Biochemist: The target is bacterial phosphoribosyl-ATP pyrophosphatase: MTDAVLSRLAATIRERRAAAADTSYTRQLLDAGPKRCAKKLGEEAAETIIAALSEDDDALTGEAADLVYHLIVLLESRDIAFDDVVAKLEKRMGVSGLAEKEARKSSSGC

The starting nanobody, numbered sequentially along its chain, is: EVQLVESGGGLVQPGGSLRLSCAASGFTISSYEMSWVRQAPGKGLEWIGEIDTDGDTYYNPSLKSLVTISRDNSKNTLYLQMNSLRAEDTATYYCTARDGESGQFFTPKAYWGQGTTVTVSS

The predicted pose of the binder on its target:
């Protein structure tokens, strides 16, 4: 469930980069470049921190969703796929990644 | 009701300068990410640049040396200064406003003006 939604989000962000004559917010962020994308990510990180300390659970969840979106946009502005981040996380988890791989190897032979 | 009205377009000679205005009503422009977009005859939309809520400006790299975006919060007005105008700068110029609090990432609610036409011709 979580992996599928994040994958769809990343794919949609990438699609918006390639859309001709598209003035979507995502396309405008990507056209503006990494500095603009990074500033938006910093703003959402600050809002997430504020929500964690002084707002309710729904507000925090909303800010966290915005943070994830802007992180993926920043990565796309540098031509980094979100799956590359996931791969780094798997490596850093080591034992967990290896154990998960062993548990699924017969069903995910691709 | 949110409304954006562009003005300042017209006929200008190559090499000339022009300042476009976008008067906003129904909202405070310093709370919105404000942009300029243009469309040349028979072409698609081209993003020119934006000014964010902190007043930082960002530009299309191909236009960066030719344009300057600014705003006057006391007049609730966005500006586009264009210099060294060329025939290819002939277009309809639009201002847009985007609410930074929208939870819609791919089709955010954006308000558009009616456009003002700039014709660069000798």
């Amino acid at each position: 469930m979580t992996d599928a939604v994040l994958s769809r989000l990343a794919a949609t962000i990438r699609e918006r980069r390639a859309a001709a004559a598209d003035t979507s917010y995502t396309r405008q962020l990507l056209d503006a470049g990494p500095k603009r994308c990074a500033k938006k990510l910093g703003e959402e990180a600050a809002e997430t921190i504020i929500a964690a300390l002084s707002e309710d659970d729904d507000a925090l969840t909303g800010e966290a969703a915005d943070l994830v979106y802007h992180l993926i946009v920043l990565l796309e502005s540098r031509d980094i796929a979100f799956d590359d981040v996931v791969a780094k996380l798997e490596k850093r988890m080591g034992v967990s990644g290896l154990a998960e791989k062993e548990a699924r190897k017969s069903s995910s032979g691709c | 009701e949110v409304q954006l009205v562009e003005s300042g377009g017209g006929l200008v000679q190559p090499g000339g300068s022009l300042r476009l205005s976008c008067a906003a009503s129904g909202f405070t422009i310093s709370s919105y990410e404000m942009s300029w977009v243009r469309q040349a005859p028979g072409k698609g939309l081209e993003w020119i640049g934006e000014i964010d809520t902190d007043g930082d400006t960002y530009y299309n790299p191909s236009l960066k040396s030719l344009v300057t975006i600014s705003r006057d919060n006391s007049k609730n007005t966005l500006y586009l200064q264009m210099n060294s105008l060329r025939a290819e700068d002939t277009a309809t110029y639009y201002c847009t406003a985007r609410d930074g609090e929208s939870g819609q990432f791919f089709t955010p609610k954006a308000y558009w003006g009616q456009g003002t036409t700039v014709t660069v011709s000798s």

Structural biologist: Every structure here, and every gain, loss or lack of change in binding, is computed rather than measured.

Biochemist: What do threonine in place of the binder's Tyr58 and arginine in place of its Thr107 do to binding?

Structural biologist: Tyr58, in CDR2, rests against target Arg36; Thr107, in CDR3, has no stable contact. Together the mutations weaken predicted binding. No reliable bound structure emerges, and this variant cannot separate their effects.

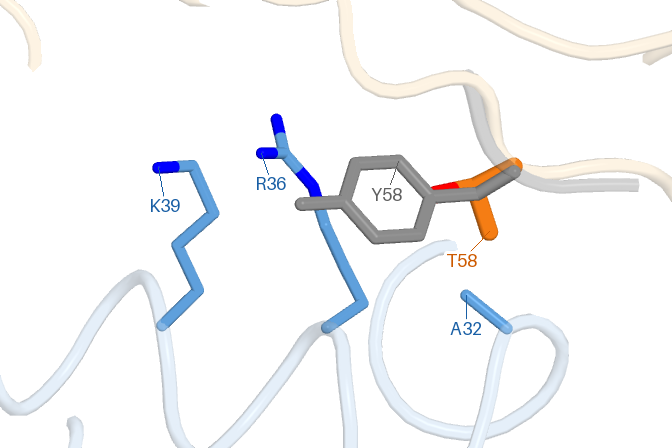
Threonine (orange) in place of Tyr58 (gray), with target Ala32, Arg36 and Lys39 (blue). Only one of the repeated predictions is pictured each time, with dashes for its possible hydrogen bonds; a bond that most other predictions lack is treated as absent in the text.

Biochemist: Should I expect arginine in place of Glu101 to leave binding intact, or change it?

Structural biologist: This CDR3 glutamate has no consistent target partner. Expect a change for the better, making this the working design. The arginine only grazes target Glu47, so the benefit may come from reversing the charge near an acidic surface.

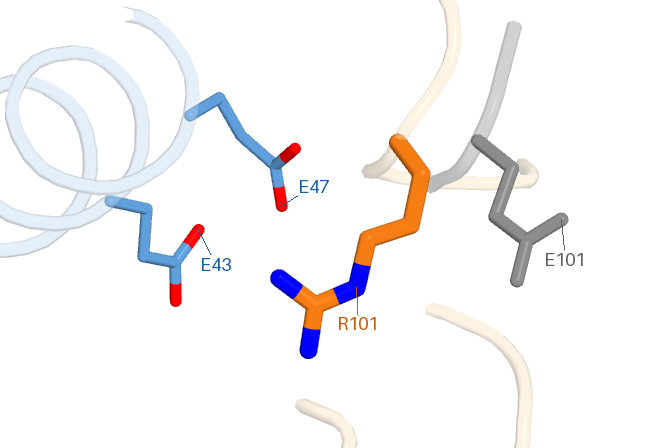
Arginine in place of Glu101 near target Glu43 and Glu47, with the earlier binder overlaid on the new pose.

Biochemist: What are arginines in place of both Phe105 and Pro108 likely to do?

Structural biologist: In CDR3, Phe105 lies against target Ala65, Asp66 and Tyr69, and Pro108 against target Tyr25. The pair likely diminishes binding greatly. The complex becomes uncertain; perhaps flexible, charged chains cannot replace the packing of one or both rings.

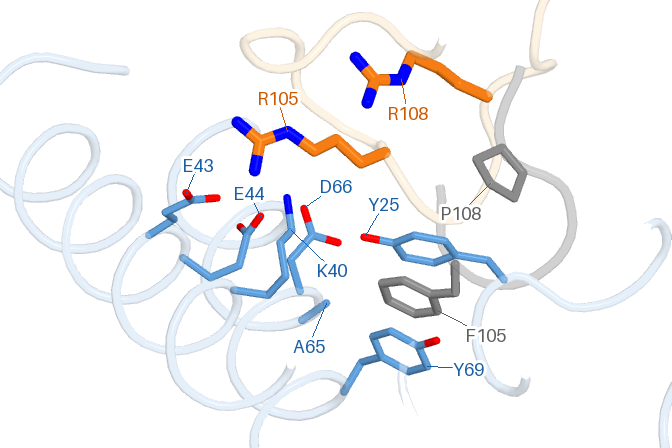
Arginines in place of Phe105 and Pro108, overlaid on the earlier pose, with target Tyr25, Asp66 and Tyr69.

Biochemist: What do lysine in place of Gly103 and tyrosine in place of Phe105 do?

Structural biologist: Gly103 just brushes target Asp66, part of Phe105's patch. Predicted binding holds steady, so neither mutation is kept. The lysine forms a salt bridge with Asp66, and the tyrosine hydrogen-bonds to target Asp66 and Thr26. Binder Phe106 trades target Tyr69 for Thr26. The added contacts don't explain the flat result.

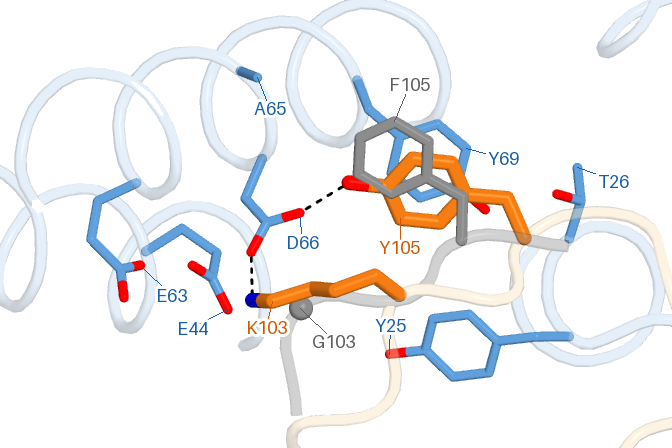
Lysine in place of Gly103 and tyrosine in place of Phe105, with target Thr26, Asp66 and Tyr69.

Biochemist: Should I expect arginine in place of Tyr58, with leucine in place of Phe106, to change binding?

Structural biologist: Tyr58 meets target Arg36, while Phe106 nestles against target Leu9, Thr12 and Tyr69. Expect a large change for the worse, with no dependable pose. Repulsion from Arg36 or poorer filling by the smaller leucine could each contribute.

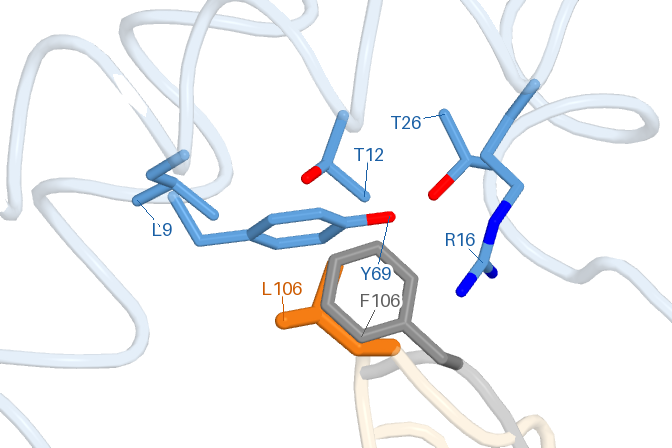
Leucine in place of Phe106, with target Leu9, Thr12 and Tyr69.

Biochemist: What's glutamate in place of Tyr59 likely to do to binding?

Structural biologist: This CDR2 tyrosine only skims target Asp31. Likely nothing, and the working design stays as it is. The glutamate finds no lasting partner, suggesting a peripheral position.

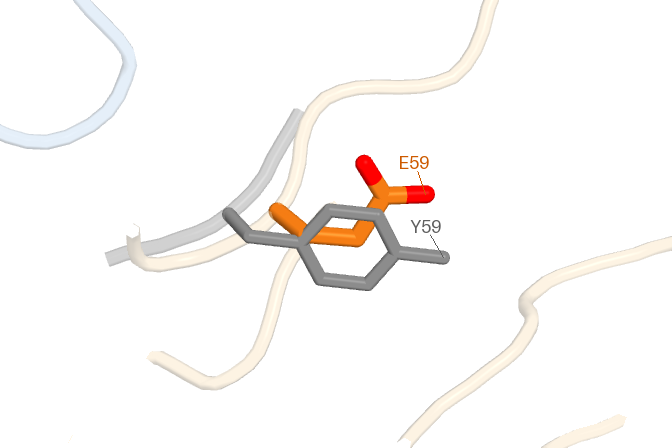
Glutamate in place of Tyr59, with no target residue close enough to draw.

Biochemist: What do glutamate in place of Tyr58 and leucine in place of Phe105 do?

Structural biologist: Those rings contact target Arg36 and the patch around target Tyr69, respectively. Predicted binding weakens sharply, and the binder cannot be placed with confidence. An acid might seem suited to Arg36, but losing aromatic packing at either site may outweigh any attraction.

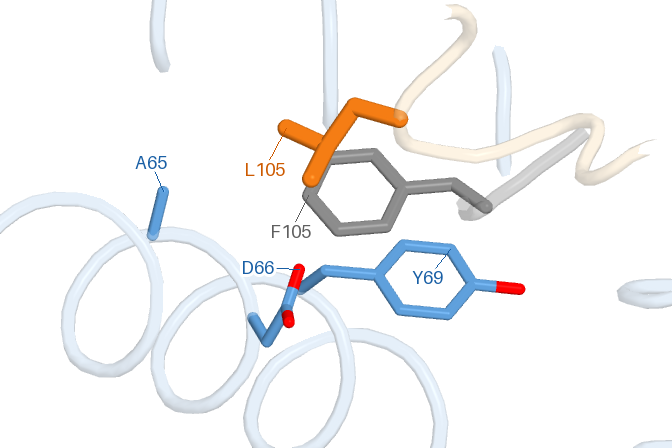
Leucine in place of Phe105, with target Ala65, Asp66 and Tyr69.

Biochemist: Should arginine in place of Gly103, with proline in place of Lys109, leave binding intact or change it?

Structural biologist: Gly103 hardly reaches target Asp66, and Lys109, also in CDR3, has no stable contact. Predicted binding changes greatly for the better, and both join the working design. Arg103 packs and forms a salt bridge with Asp66, while Pro109 meets target Thr23. Binder Arg98 gains a hydrogen bond to Thr23's backbone, and Phe105 a backbone bond with target Thr26. Proline may brace the loop, though this variant cannot divide the credit.

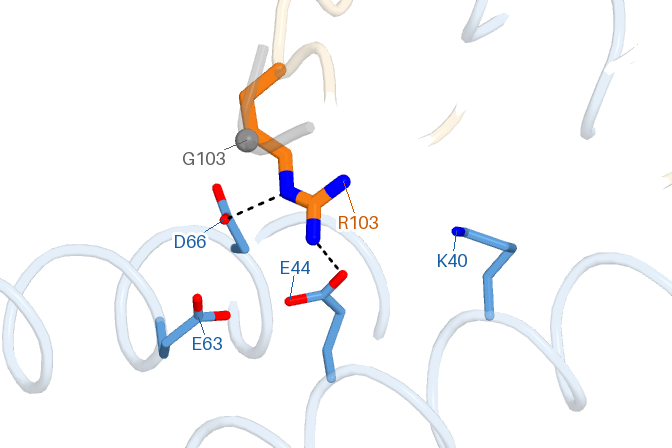
Arginine in place of Gly103, with target Glu44, Glu63 and Asp66.

Biochemist: What's arginine in place of Tyr58 likely to do alone?

Structural biologist: The tyrosine now lies against target Lys35 and Arg36. Replacing it likely diminishes binding severely. No trustworthy pose remains, plausibly because arginine removes the ring and brings positive charge beside two basic residues.

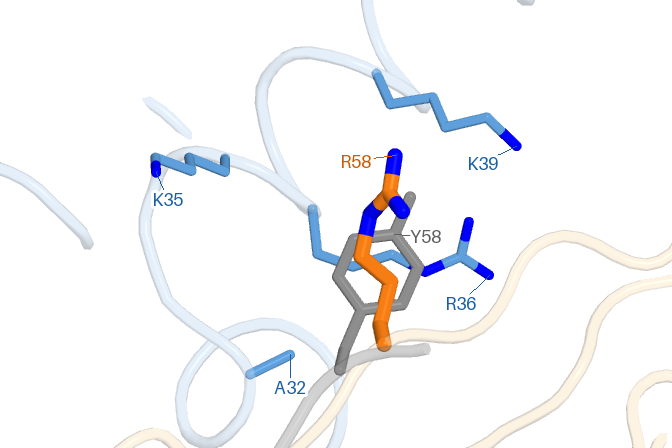
Arginine in place of Tyr58, with target Lys35, Arg36 and Lys39.

Biochemist: What does arginine in place of Thr107 do by itself?

Structural biologist: Thr107 now shares a backbone hydrogen bond with target Tyr25. Nothing notable happens to predicted binding, so threonine stays. Arginine keeps that bond, which needs no particular side chain. This points toward position 58 as the cause of the earlier paired loss, although the background differs.

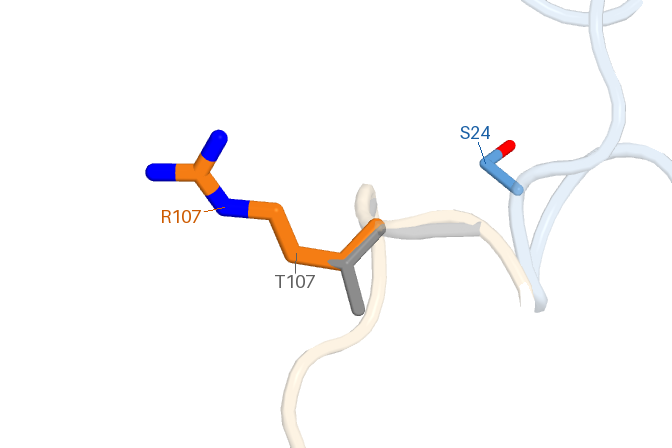
Arginine in place of Thr107, with target Ser24.

Biochemist: Should I expect tyrosine in place of Pro109 to leave binding intact, or change it?

Structural biologist: Pro109 sits against target Thr23. Expect a change much for the worse. Tyrosine makes no steady contact, binder Arg98 and Trp112 lose their hold on Thr23, and Thr107 loses its bond to target Tyr25. Such scattered losses suggest that proline shapes the loop.

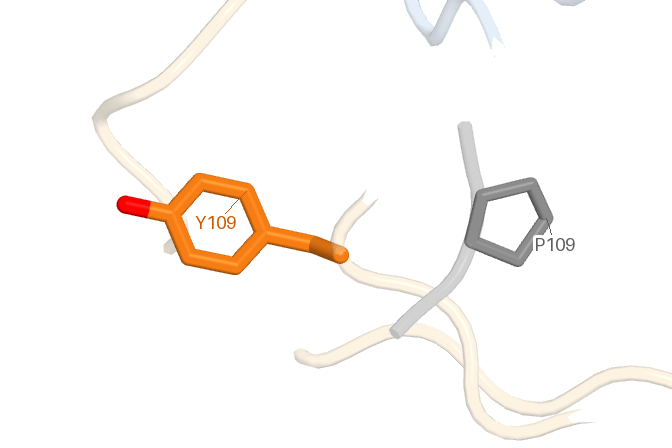
Tyrosine in place of Pro109, with the earlier binder overlaid on the new pose and no target residue near enough to draw.

Biochemist: What's lysine in place of Arg103 likely to do to binding?

Structural biologist: Arg103 packs and pairs its charge with target Asp66. Likely nothing, and arginine is retained. Lysine preserves both interactions, though binder Arg98 loses its hydrogen bond to target Gln28. Either long, positive side chain appears adequate.

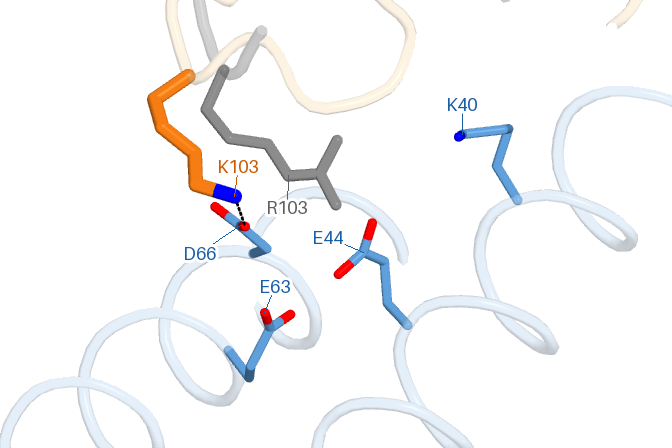
Lysine in place of Arg103, with target Glu44, Glu63 and Asp66.

Biochemist: What does that same lysine do together with glutamate in place of Pro109?

Structural biologist: Arg103 and Pro109 contact target Asp66 and Thr23, respectively. Modelled binding weakens greatly. Lysine bridges to target Glu44 and Asp66, but glutamate has no stable partner, and Thr107's bond to target Tyr25 disappears. Since lysine alone is neutral, replacing proline is the probable cause.

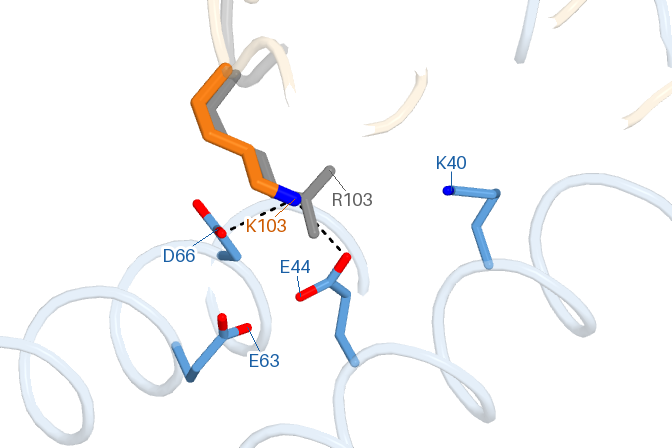
Lysine in place of Arg103 in the paired variant, with target Glu44, Glu63 and Asp66.

Biochemist: Should I expect tryptophan in place of Phe105 to change binding?

Structural biologist: Phe105 now touches target Tyr69, and its backbone hydrogen-bonds to target Thr26. Expect a change for the better, carried into the working design. Tryptophan keeps those contacts, adds packing against target Leu9, Ala65 and Asp66, and hydrogen-bonds to Asp66. Its larger ring probably fills the site more fully while offering an NH to the acid.

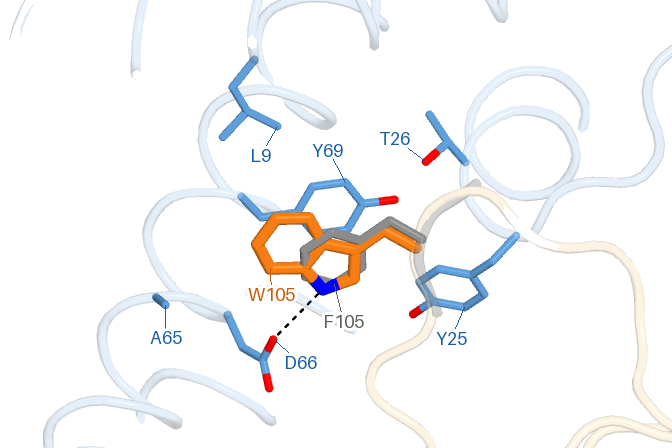
Tryptophan in place of Phe105, with target Leu9, Thr26, Ala65, Asp66 and Tyr69.

Biochemist: What's serine in place of Tyr58 likely to do?

Structural biologist: Tyr58 still spans target Lys35 and Arg36. Serine likely diminishes binding. It reaches only Arg36, suggesting that a small hydroxyl side chain cannot substitute for a broad ring lying along those residues.

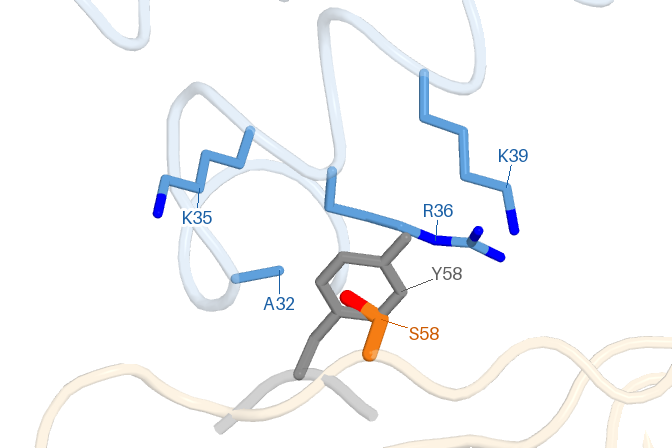
Serine in place of Tyr58, with target Lys35 and Arg36.

Biochemist: With Trp105 present, what does tyrosine in place of Pro109 do?

Structural biologist: Here proline makes only glancing contact with target Thr23 and Gln28. Predicted binding again weakens sharply. Tyrosine settles against Gln28, but binder Arg98 loses its bond to Thr23's backbone. Proline's value seems to lie more in loop shape than in direct contact.

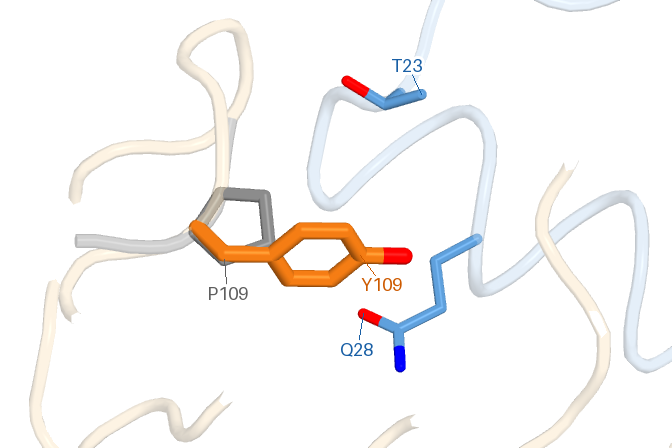
Tyrosine in place of Pro109, with target Thr23 and Gln28.

Biochemist: Which design comes out best overall?

Structural biologist: The one carrying Arg101, Arg103, Trp105 and Pro109, which has a confidently modelled interface and is predicted to bind far better than the start: EVQLVESGGGLVQPGGSLRLSCAASGFTISSYEMSWVRQAPGKGLEWIGEIDTDGDTYYNPSLKSLVTISRDNSKNTLYLQMNSLRAEDTATYYCTARDGRSRQWFTPPAYWGQGTTVTVSS

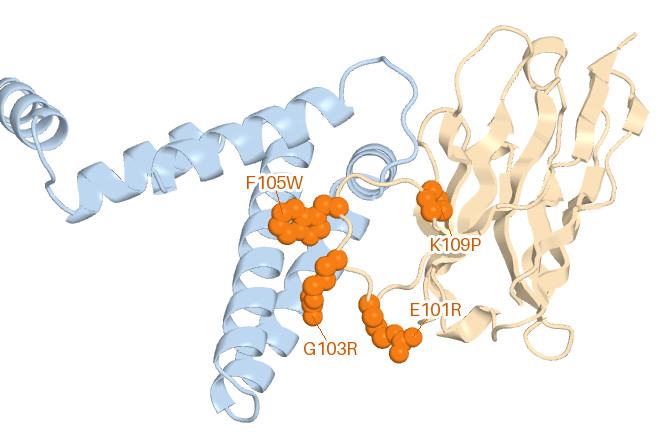
The final complex, with the target pale blue, the binder pale orange and side chains that differ from the start as orange spheres.

Biochemist: What does this target want from a binder?

Structural biologist: The predictions favor matching two oppositely charged patches. Binder Glu33, Glu50, Asp52, Asp54 and Asp56 form salt bridges across target Arg36, Lys39 and Lys40, though no variant tests those acids. Facing the target's acidic patch, the binder does well with arginine at 101 and arginine or lysine at 103.

They also favor aromatic packing: tyrosine at 58 against target Lys35 and Arg36, and tryptophan at 105 against target Leu9 and Tyr69. Binder Phe106 packs alongside, though its contribution is never isolated. Proline at 109 appears to support CDR3's hydrogen bonds to the target backbone.

Binder positions 59 and 107 tolerate the mutations tried. The predictions argue against small or charged residues at 58 and against replacing Pro109, and, less certainly, against giving up the rings at 105, 106 and 108.